Q: The target is hydrogenase maturation factor HypC from Rhizobium leguminosarum bv. viciae: MCLAIPVQVKELLPDNMAKVTLDGVSKIVSTALVDDVKVGDYVVLHVGYALAKIDPEEAERTLALIRERAMGDAA

The starting antibody Fv, numbered sequentially along each chain, is: VH: EVQLVQSGAEVKKPGSSVKVSCKASGGTSSIYRDSWVRQAPGQGLEWMGGIIPKYGTTNYAQKFQGRVTITADESTSTAYMELSSLRSEDTAVYYCAREDIGELSAFIWGQGTLVTVSS VL: NFMLTQPHSVSESPGKTVTISCTRSSGSSFLFYYYWYQQRPGSAPTTVIYRVDERASGVPDRFSGSIDSSSNSASLTISGLKTEDEADYYCQSMDIWEALSVFGGGTKLTVL

The two are predicted to dock like this:
Amino acid sequence: MCLAIPVQVKELLPDNMAKVTLDGVSKIVSTALVDDVKVGDYVVLHVGYALAKIDPEEAERTLALIRERAMGDAA
Amino acid sequence: EVQLVQSGAEVKKPGSSVKVSCKASGGTSSIYRDSWVRQAPGQGLEWMGGIIPKYGTTNYAQKFQGRVTITADESTSTAYMELSSLRSEDTAVYYCAREDIGELSAFIWGQGTLVTVSS
Amino acid sequence: NFMLTQPHSVSESPGKTVTISCTRSSGSSFLFYYYWYQQRPGSAPTTVIYRVDERASGVPDRFSGSIDSSSNSASLTISGLKTEDEADYYCQSMDIWEALSVFGGGTKLTVL
């Protein structure tokens, strides 16, 4: 499974930029690769770029999987 | 699968510059990053920087900022790395490597280019 | 900016298990992806593990990757060790926010 990290768009900025958040961390990233990004959308992020929009339920499922992999290899 | 072929070995004097090329063939990645990684004799791998050719976006490791310039020519599927003000410590094998940033892929590596800096 | 620290060398006998650590100096570990590369003398690196724990094509299942967020580390584990596993191993990671990539210092694995 390819798991790019989902983040939520909190603010749109000029020049195809957006303020996004994950787990209380906010950063400014490029949205140049994705059309029609809106506040509240979830996007998958890599190397400082939003790569695609993702629906909220899929975003939460993806985050759960990422967190589980980070914790689950002890067994 | 993409294949990366680099230009041949070079011998350079201190204070000069070198420009290494990396030609890609094959592959179907829509968005990729081409990185340059060097390895001095007996030493580890050191990421120098990368470019996303579709957008011309570059990022450089702080150690090389100001001395390295990475460019790409999409029409020839070729990336370039130029390192200036060469010193003997820059003697290394220089690798180009490609990742599919949409798929979070690992690097696919070129064969490496030996650059020797000696007086 | 962060650094990745690996042990300089590890050794173990054939048939045994070895674990190579990769410790990150700063940042949250779950926001980082880890990759592992094998390099034999005179050759370019090849991929063993991508995205923390996924094996590259052709890599035996005795190679596995893991992460420990409490210690800011990733690990490569090789079970059923074979003499052919003798090589240098590099971890690599990047921060999703800053588009920078970092390699560990490398670990020489010796199979005795």
């Amino acid at each position: 499974m390819c798991l790019a990290i989902p983040v939520q768009v909190k603010e749109l900025l000029p020049d195809n930029m957006a303020k996004v958040t994950l787990d209380g961390v906010s950063k400014i990233v490029s949205t140049a690769l994705v059309d029609d990004v809106k506040v509240g959308d979830y996007v998958v992020l890599h190397v400082g770029y939003a790569l695609a929009k993702i629906d909220p339920e899929e975003a939460e499922r993806t985050l759960a999987l990422i967190r589980e992999r980070a914790m689950g290899d002890a067994a | 699968e993409v294949q990366l072929v680099q230009s041949g070995a070079e011998v350079k004097k201190p204070g000069s510059s070198v420009k290494v090329s990396c030609k890609a063939s094959g592959g179907t990645s829509s968005i990729y990053r081409d990185s340059w990684v060097r390895q001095a004799p007996g030493q580890g791998l050191e990421w120098m920087g990368g470019i996303i050719p579709k957008y011309g976006t570059t990022n450089y490791a702080q150690k090389f900022q100001g001395r390295v310039t990475i460019t790409a020519d999409e029409s020839t599927s070729t990336a370039y790395m130029e390192l200036s003000s060469l010193r003997s410590e820059d003697t290394a094998v220089y690798y180009c490597a490609r990742e599919d940033i949409g798929e979070l892929s690992a690097f696919i590596w070129g064969q490496g280019t030996l650059v020797t800096v000696s007086s | 900016n962060f650094m990745l620290t690996q042990p300089h060398s590890v050794s173990e006998s054939p048939g045994k298990t070895v674990t190579i650590s990769c410790t990150r100096s700063s940042g949250s570990s779950f926001l980082f992806y880890y990759y592992w590369y094998q390099q034999r003398p005179g050759s370019a690196p090849t991929t063993v593990i991508y995205r923390v724990d996924e094996r590259a094509s052709g890599v035996p299942d005795r190679f596995s990757g893991s992460i420990d967020s409490s210690s800011n580390s990733a690990s490569l584990t090789i079970s059923g060790l074979k003499t052919e596993d003798e090589a240098d191993y590099y971890c690599q990671s990047m921060d999703i926010w800053e588009a920078l990539s970092v390699f560990g210092g490398g670990t020489k694995l010796t199979v005795l």

A: All structures and binding effects here are computed predictions, not measurements.

Q: What does VH Tyr55 to Ile do?

A: The starting design has no reliable pose, so tyrosine's contacts are unknown. The mutant ranks far higher and becomes the template for further mutations. Isoleucine rests against target Ala32 and Tyr49, where a smaller hydrophobic side chain probably fits better.

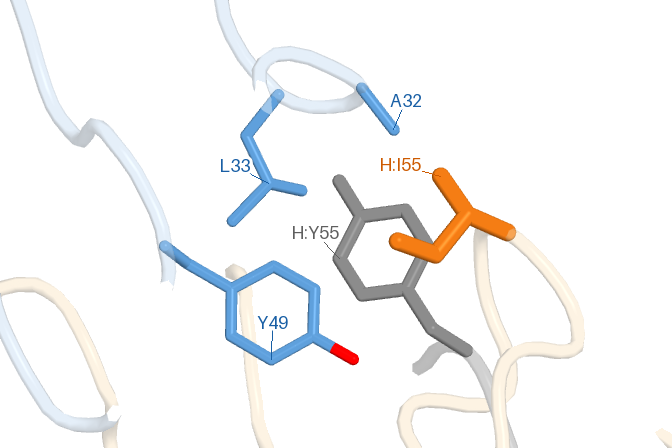
VH Tyr55 to Ile near target Ala32, Leu33 and Tyr49, with the old side chain gray, the new orange and the target's residues blue. These views use one predicted model apiece and draw its polar contacts as dashes; only those that persist from model to model count as bonds in the text.

Q: What about VH Glu103 to His with VL Ala99 to Tyr?

A: Glutamate has no consistent contact, and alanine grazes target Val47 and Tyr49. Predicted affinity is far lower. The pose becomes uncertain, perhaps because tyrosine lacks room, though either mutation could be responsible.

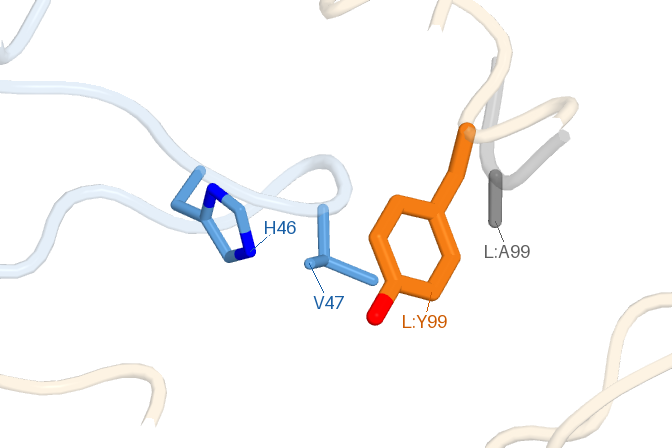
VL Ala99 to Tyr near target His46 and Val47, with the old binder overlaid on the new pose.

Q: And VH Thr57 to Met with VL Ile96 to Trp?

A: Threonine touches target Tyr49; isoleucine touches target Ile5 and shares a backbone hydrogen bond with Gly48. This is a far poorer predicted binder. No dependable pose remains, and either larger side chain might crowd the interface.

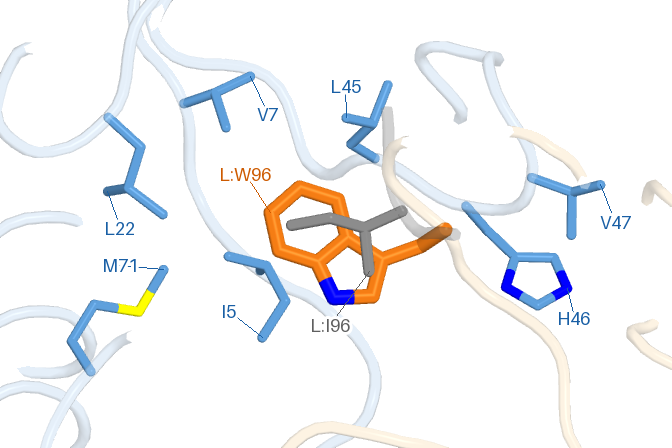
VL Ile96 to Trp amid target Ile5, Val7, Leu22 and Leu45.

Q: How does VH Ile31 to His fare?

A: Isoleucine lies against target Leu33. Predicted affinity is about unchanged, so the template stays. Histidine keeps that contact and reaches target Leu51, without evident benefit.

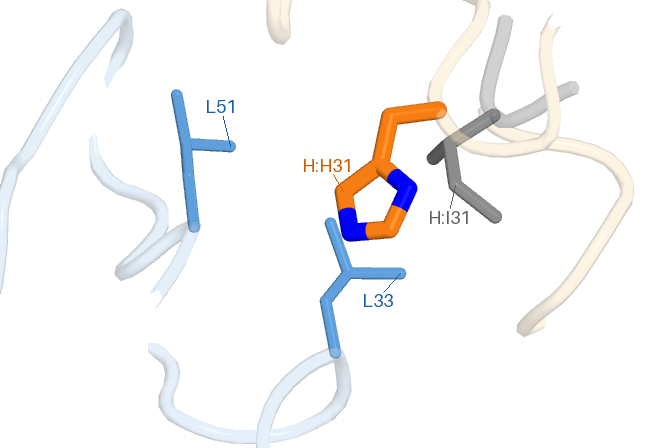
VH Ile31 to His beside target Leu33 and Leu51.

Q: And VH Arg33 to Leu?

A: Arginine rests on target Val47. The mutant ranks lower. The pose shifts and leucine only brushes that valine, suggesting that arginine's shape or charge helps position the binder.

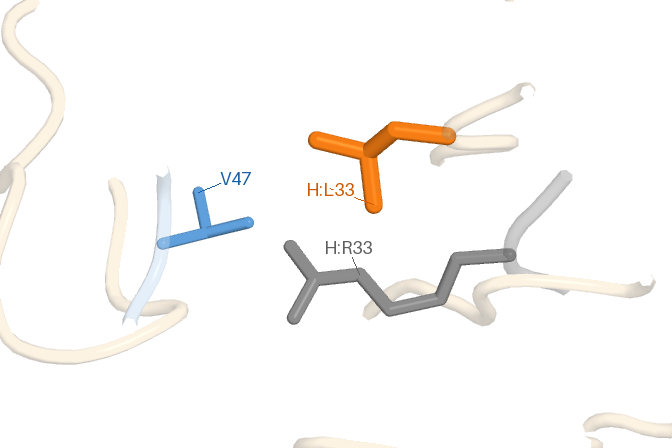
VH Arg33 to Leu beside target Val47.

Q: What about VL Ser28 to Ile with VL Met94 to Tyr?

A: Serine, in CDR-L1, has no lasting contact; methionine, in CDR-L3, touches target Val47. Predicted affinity is higher, and both mutations enter the template. In a shifted pose, isoleucine meets target Ile66 and Arg69, while tyrosine spans target His46 and Val47. Either may help by burying more surface.

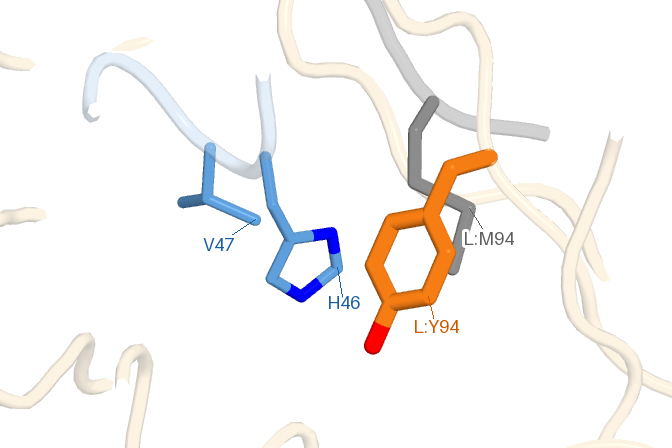
VL Met94 to Tyr beside target His46 and Val47.

Q: What does VH Arg33 to Tyr do?

A: Arginine still touches target Val47. The predicted effect is negative. Tyrosine keeps that contact, but the pose moves and VH Ile52 and Ile101 lose theirs with the same valine. A ring apparently cannot replace the flexible, charged side chain.

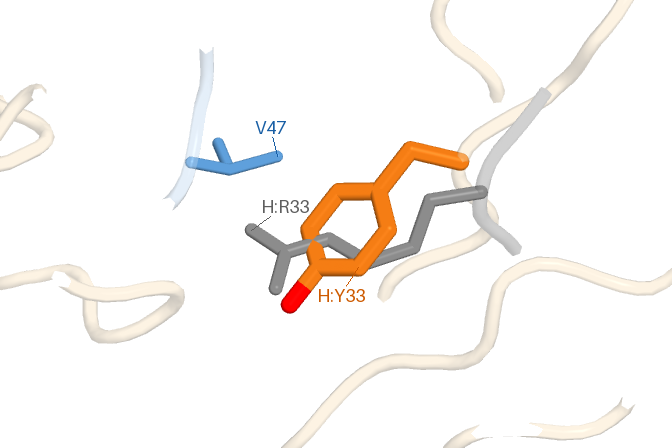
VH Arg33 to Tyr near target Val47, with the binders overlaid.

Q: And VH Lys54 to Met with VL Leu31 to Ser?

A: Lysine grazes target Tyr49; leucine contacts target Ile5 and Ile66, with a backbone hydrogen bond to Ala4. The pair ranks lower. The binder shifts, leaving methionine without a steady partner and serine hydrogen-bonded to target Arg69. Losing leucine's hydrophobic packing is a plausible cause, though not isolated.

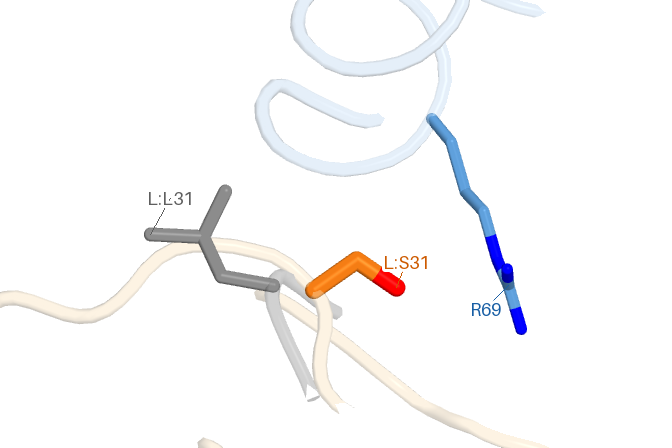
VL Leu31 to Ser near target Arg69, with the binders overlaid.

Q: How about VH Glu99 to Thr?

A: This CDR-H3 glutamate only skims target His46 and Val47. Predicted affinity is far lower. Threonine makes no stable contact, and the pose changes. Such light contacts hardly explain the loss; glutamate may support the loop's shape.

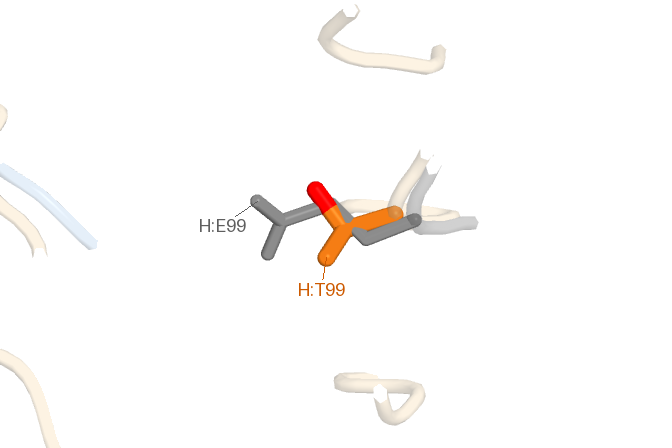
VH Glu99 to Thr, with the binders overlaid and no target residue close enough to draw.

Q: What about VH Ile101 to Tyr with VL Ala99 to Asn?

A: Both old residues touch target Val47, and isoleucine also meets Tyr49. The mutant ranks far lower. In an altered pose, tyrosine contacts target His46, Val47 and Leu51, while asparagine brushes Val47 and Tyr49. Either might be too large here.

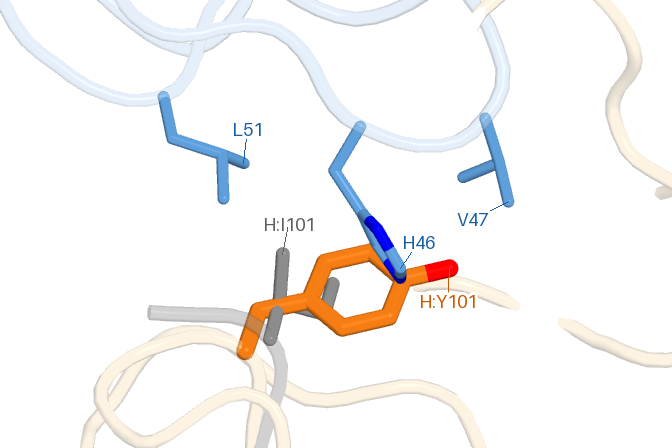
VH Ile101 to Tyr in the double mutant, near target His46, Val47 and Leu51, with the binders overlaid.

Q: And VH Lys54 to Trp?

A: Lysine makes glancing contact with target Tyr49. The result is a poorer predicted binder. Tryptophan covers target Ala32 and Tyr49, so its contacts don't explain the drop; its bulk may be unwelcome.

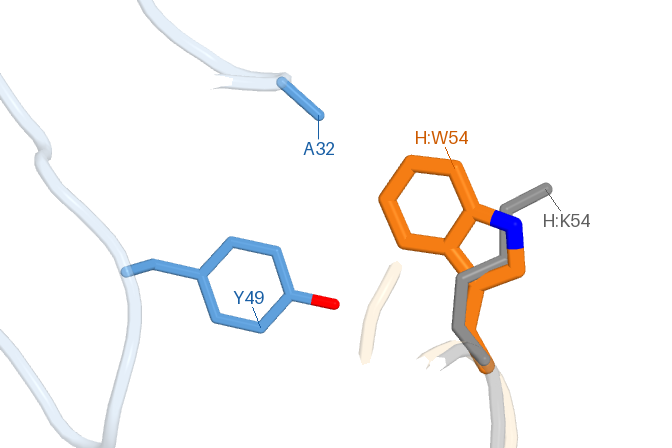
VH Lys54 to Trp beside target Ala32 and Tyr49.

Q: What does VH Ile101 to Tyr do alone?

A: Isoleucine sits against target Val47 and Tyr49. Predicted affinity is lower. Tyrosine trades those partners for target His46 and Leu51 as the pose shifts, probably to accommodate its ring. The earlier pair's larger loss suggests that VL Asn99 adds its own cost.

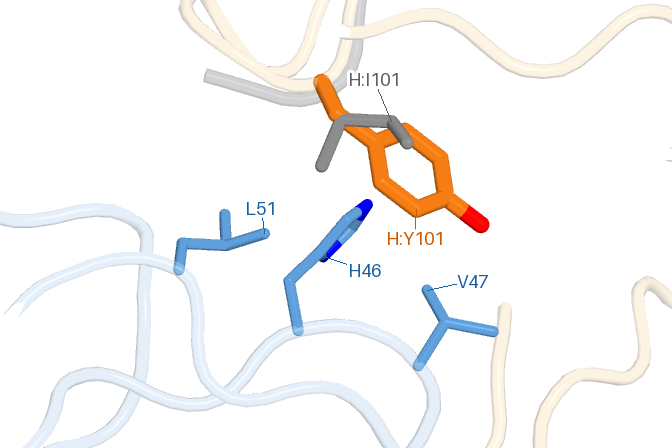
VH Ile101 to Tyr alone, near target His46, Val47 and Leu51, with the binders overlaid.

Q: And VH Lys54 to Ser?

A: Lysine, in CDR-H2, just reaches target Tyr49. The predicted effect is positive, and serine joins the template. It hydrogen-bonds to that tyrosine, suggesting that a short polar side chain suits this spot better than a long one.

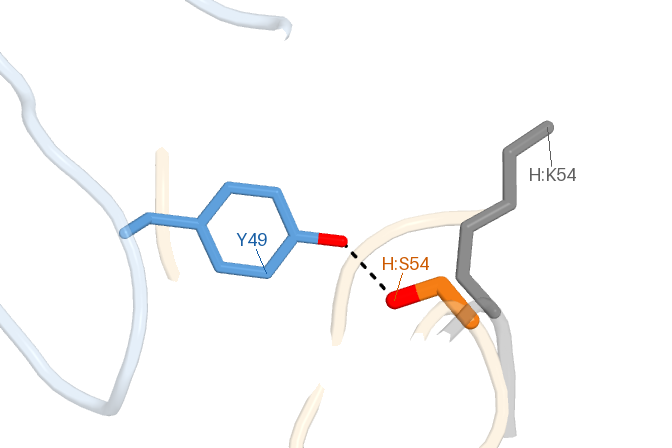
VH Lys54 to Ser beside target Tyr49.

Q: How about VH Ile31 to His with VH Ile55 to Leu?

A: The first isoleucine touches target Leu33 and Tyr49, the second Gly48 and Tyr49. This is a better predicted binder and the new template. Histidine keeps those partners and adds a hydrogen bond to target Tyr49; leucine meets target Ser30 and Tyr49. The bond may help, but histidine alone is neutral in an earlier template, so neither mutation gets sole credit.

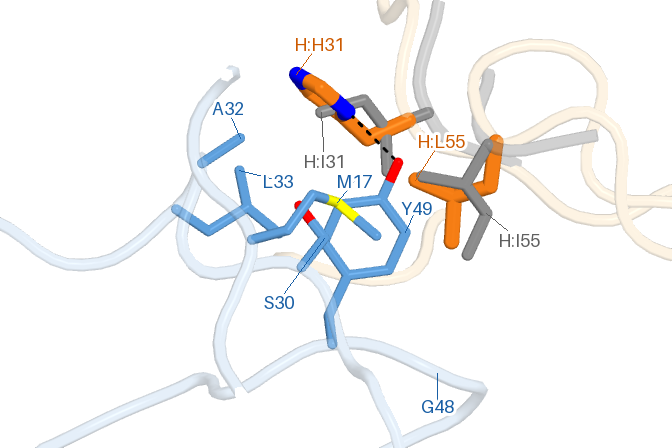
VH Ile31 to His and Ile55 to Leu around target Ser30, Leu33, Gly48 and Tyr49.

Q: What about VH Ile101 to Trp with VL Trp97 to Met?

A: Isoleucine contacts target His46, Val47 and Tyr49. VL Trp97 nestles among target Val7, Val20, Thr21, Leu22, Val25, Ser26, Lys27 and Leu45, with a backbone hydrogen bond to Lys27. Predicted affinity is far lower. The pose shifts, and methionine retains only packing with target Val20, Leu22, Lys27 and Leu45, while VH Trp101 adds target Leu33 and Leu51. An underfilled pocket, a crowded CDR-H3 or both could be responsible.

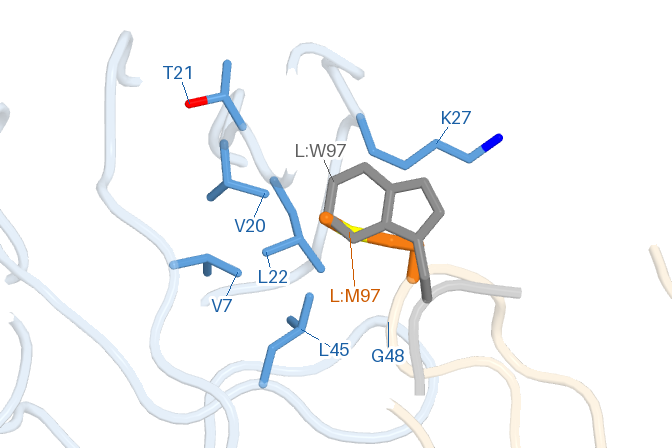
VL Trp97 to Met amid target Val7, Val20, Leu22, Lys27 and Leu45.

Q: And VH Ile101 to Leu?

A: Isoleucine again touches target His46, Val47 and Tyr49. The mutant ranks slightly lower. Leucine misses the histidine, hinting that branching matters even at equal size.

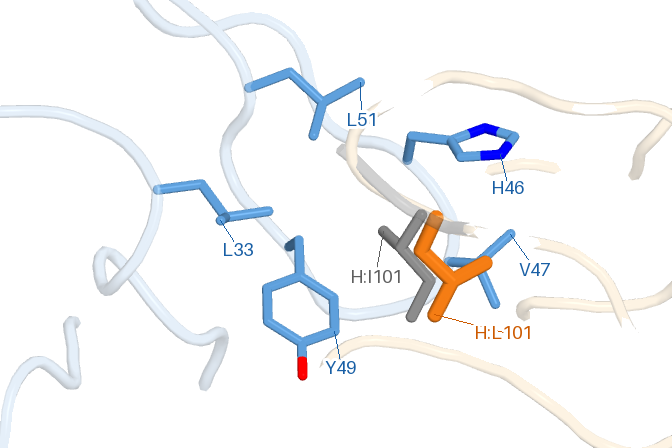
VH Ile101 to Leu near target His46, Val47 and Tyr49.

Q: What does VL Glu98 to Leu do?

A: Glutamate lightly touches target Lys27. The predicted effect is roughly neutral, and the template stays. Leucine's contact is just as faint, so the charge seems to contribute little.

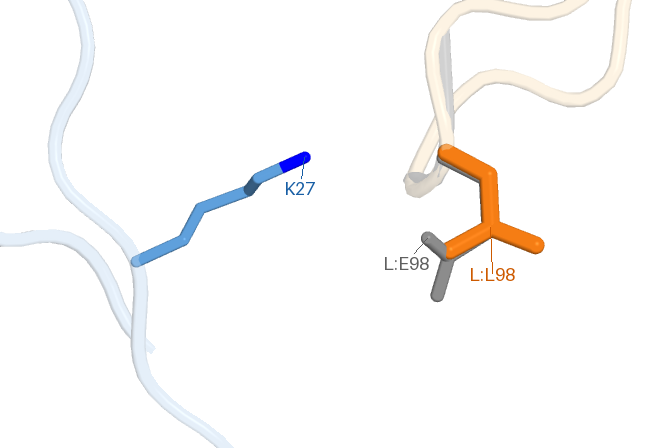
VL Glu98 to Leu beside target Lys27.

Q: And VL Ile28 to Asp?

A: Isoleucine leans on target Ile66 and Arg69. The mutant is a far poorer predicted binder. Aspartate forms a salt bridge with that arginine but loses target Ile66, suggesting that charge pairing cannot replace hydrophobic packing here.

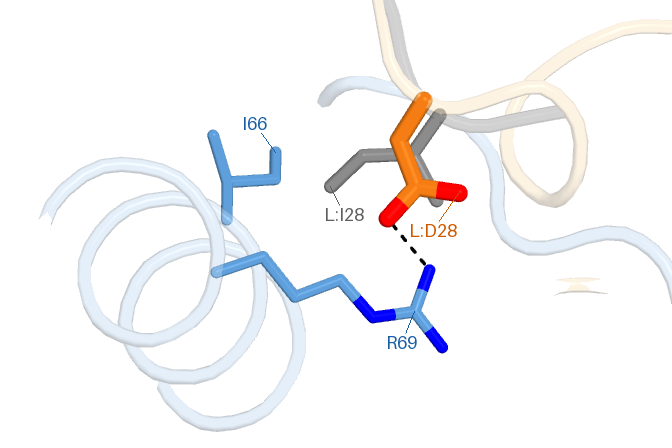
VL Ile28 to Asp beside target Ile66 and Arg69.

Q: Which design ranks highest overall?

A: The template carrying VH Ile31 to His, Lys54 to Ser and Tyr55 to Leu, plus VL Ser28 to Ile and Met94 to Tyr. It ranks far higher than the start and has a confidently modelled interface. Its sequence is: VH: EVQLVQSGAEVKKPGSSVKVSCKASGGTSSHYRDSWVRQAPGQGLEWMGGIIPSLGTTNYAQKFQGRVTITADESTSTAYMELSSLRSEDTAVYYCAREDIGELSAFIWGQGTLVTVSS VL: NFMLTQPHSVSESPGKTVTISCTRSSGISFLFYYYWYQQRPGSAPTTVIYRVDERASGVPDRFSGSIDSSSNSASLTISGLKTEDEADYYCQSYDIWEALSVFGGGTKLTVL

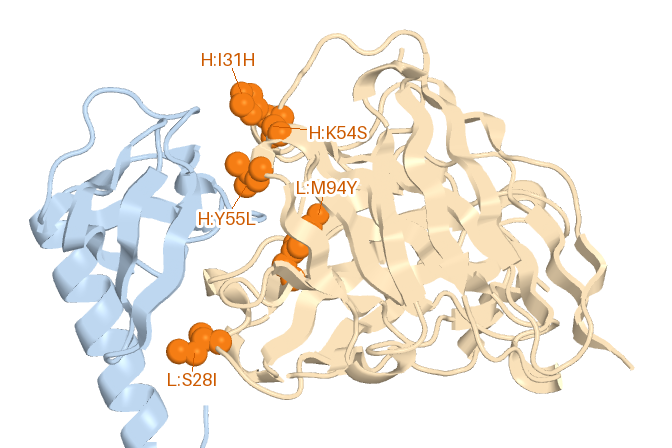
The final complex, with the target pale blue, the binder pale orange and side chains that differ from the start as orange spheres.

Q: What does this target want from a binder?

A: The predictions favor close packing around target His46, Val47 and Tyr49. That means isoleucine at VH 101, an aliphatic side chain at VH 55, and hydrogen bonds to the target tyrosine from VH Ser54 and His31. VH Arg33 and Glu99 appear worth keeping despite their modest contacts.

In VL, they favor hydrophobic Ile28 and Leu31 against target Ile66. VL Tyr94 and the small VL Ala99 meet target Val47, VL Ile96 meets target Leu45, and VL Trp97 fills the pocket around target Val20 and Leu22, though most of this evidence comes from paired mutations.

They disfavor aromatic bulk at VH 54, 55 and 101, leucine or tyrosine at VH 33, threonine at VH 99 and aspartate at VL 28, even where the replacement gains a contact.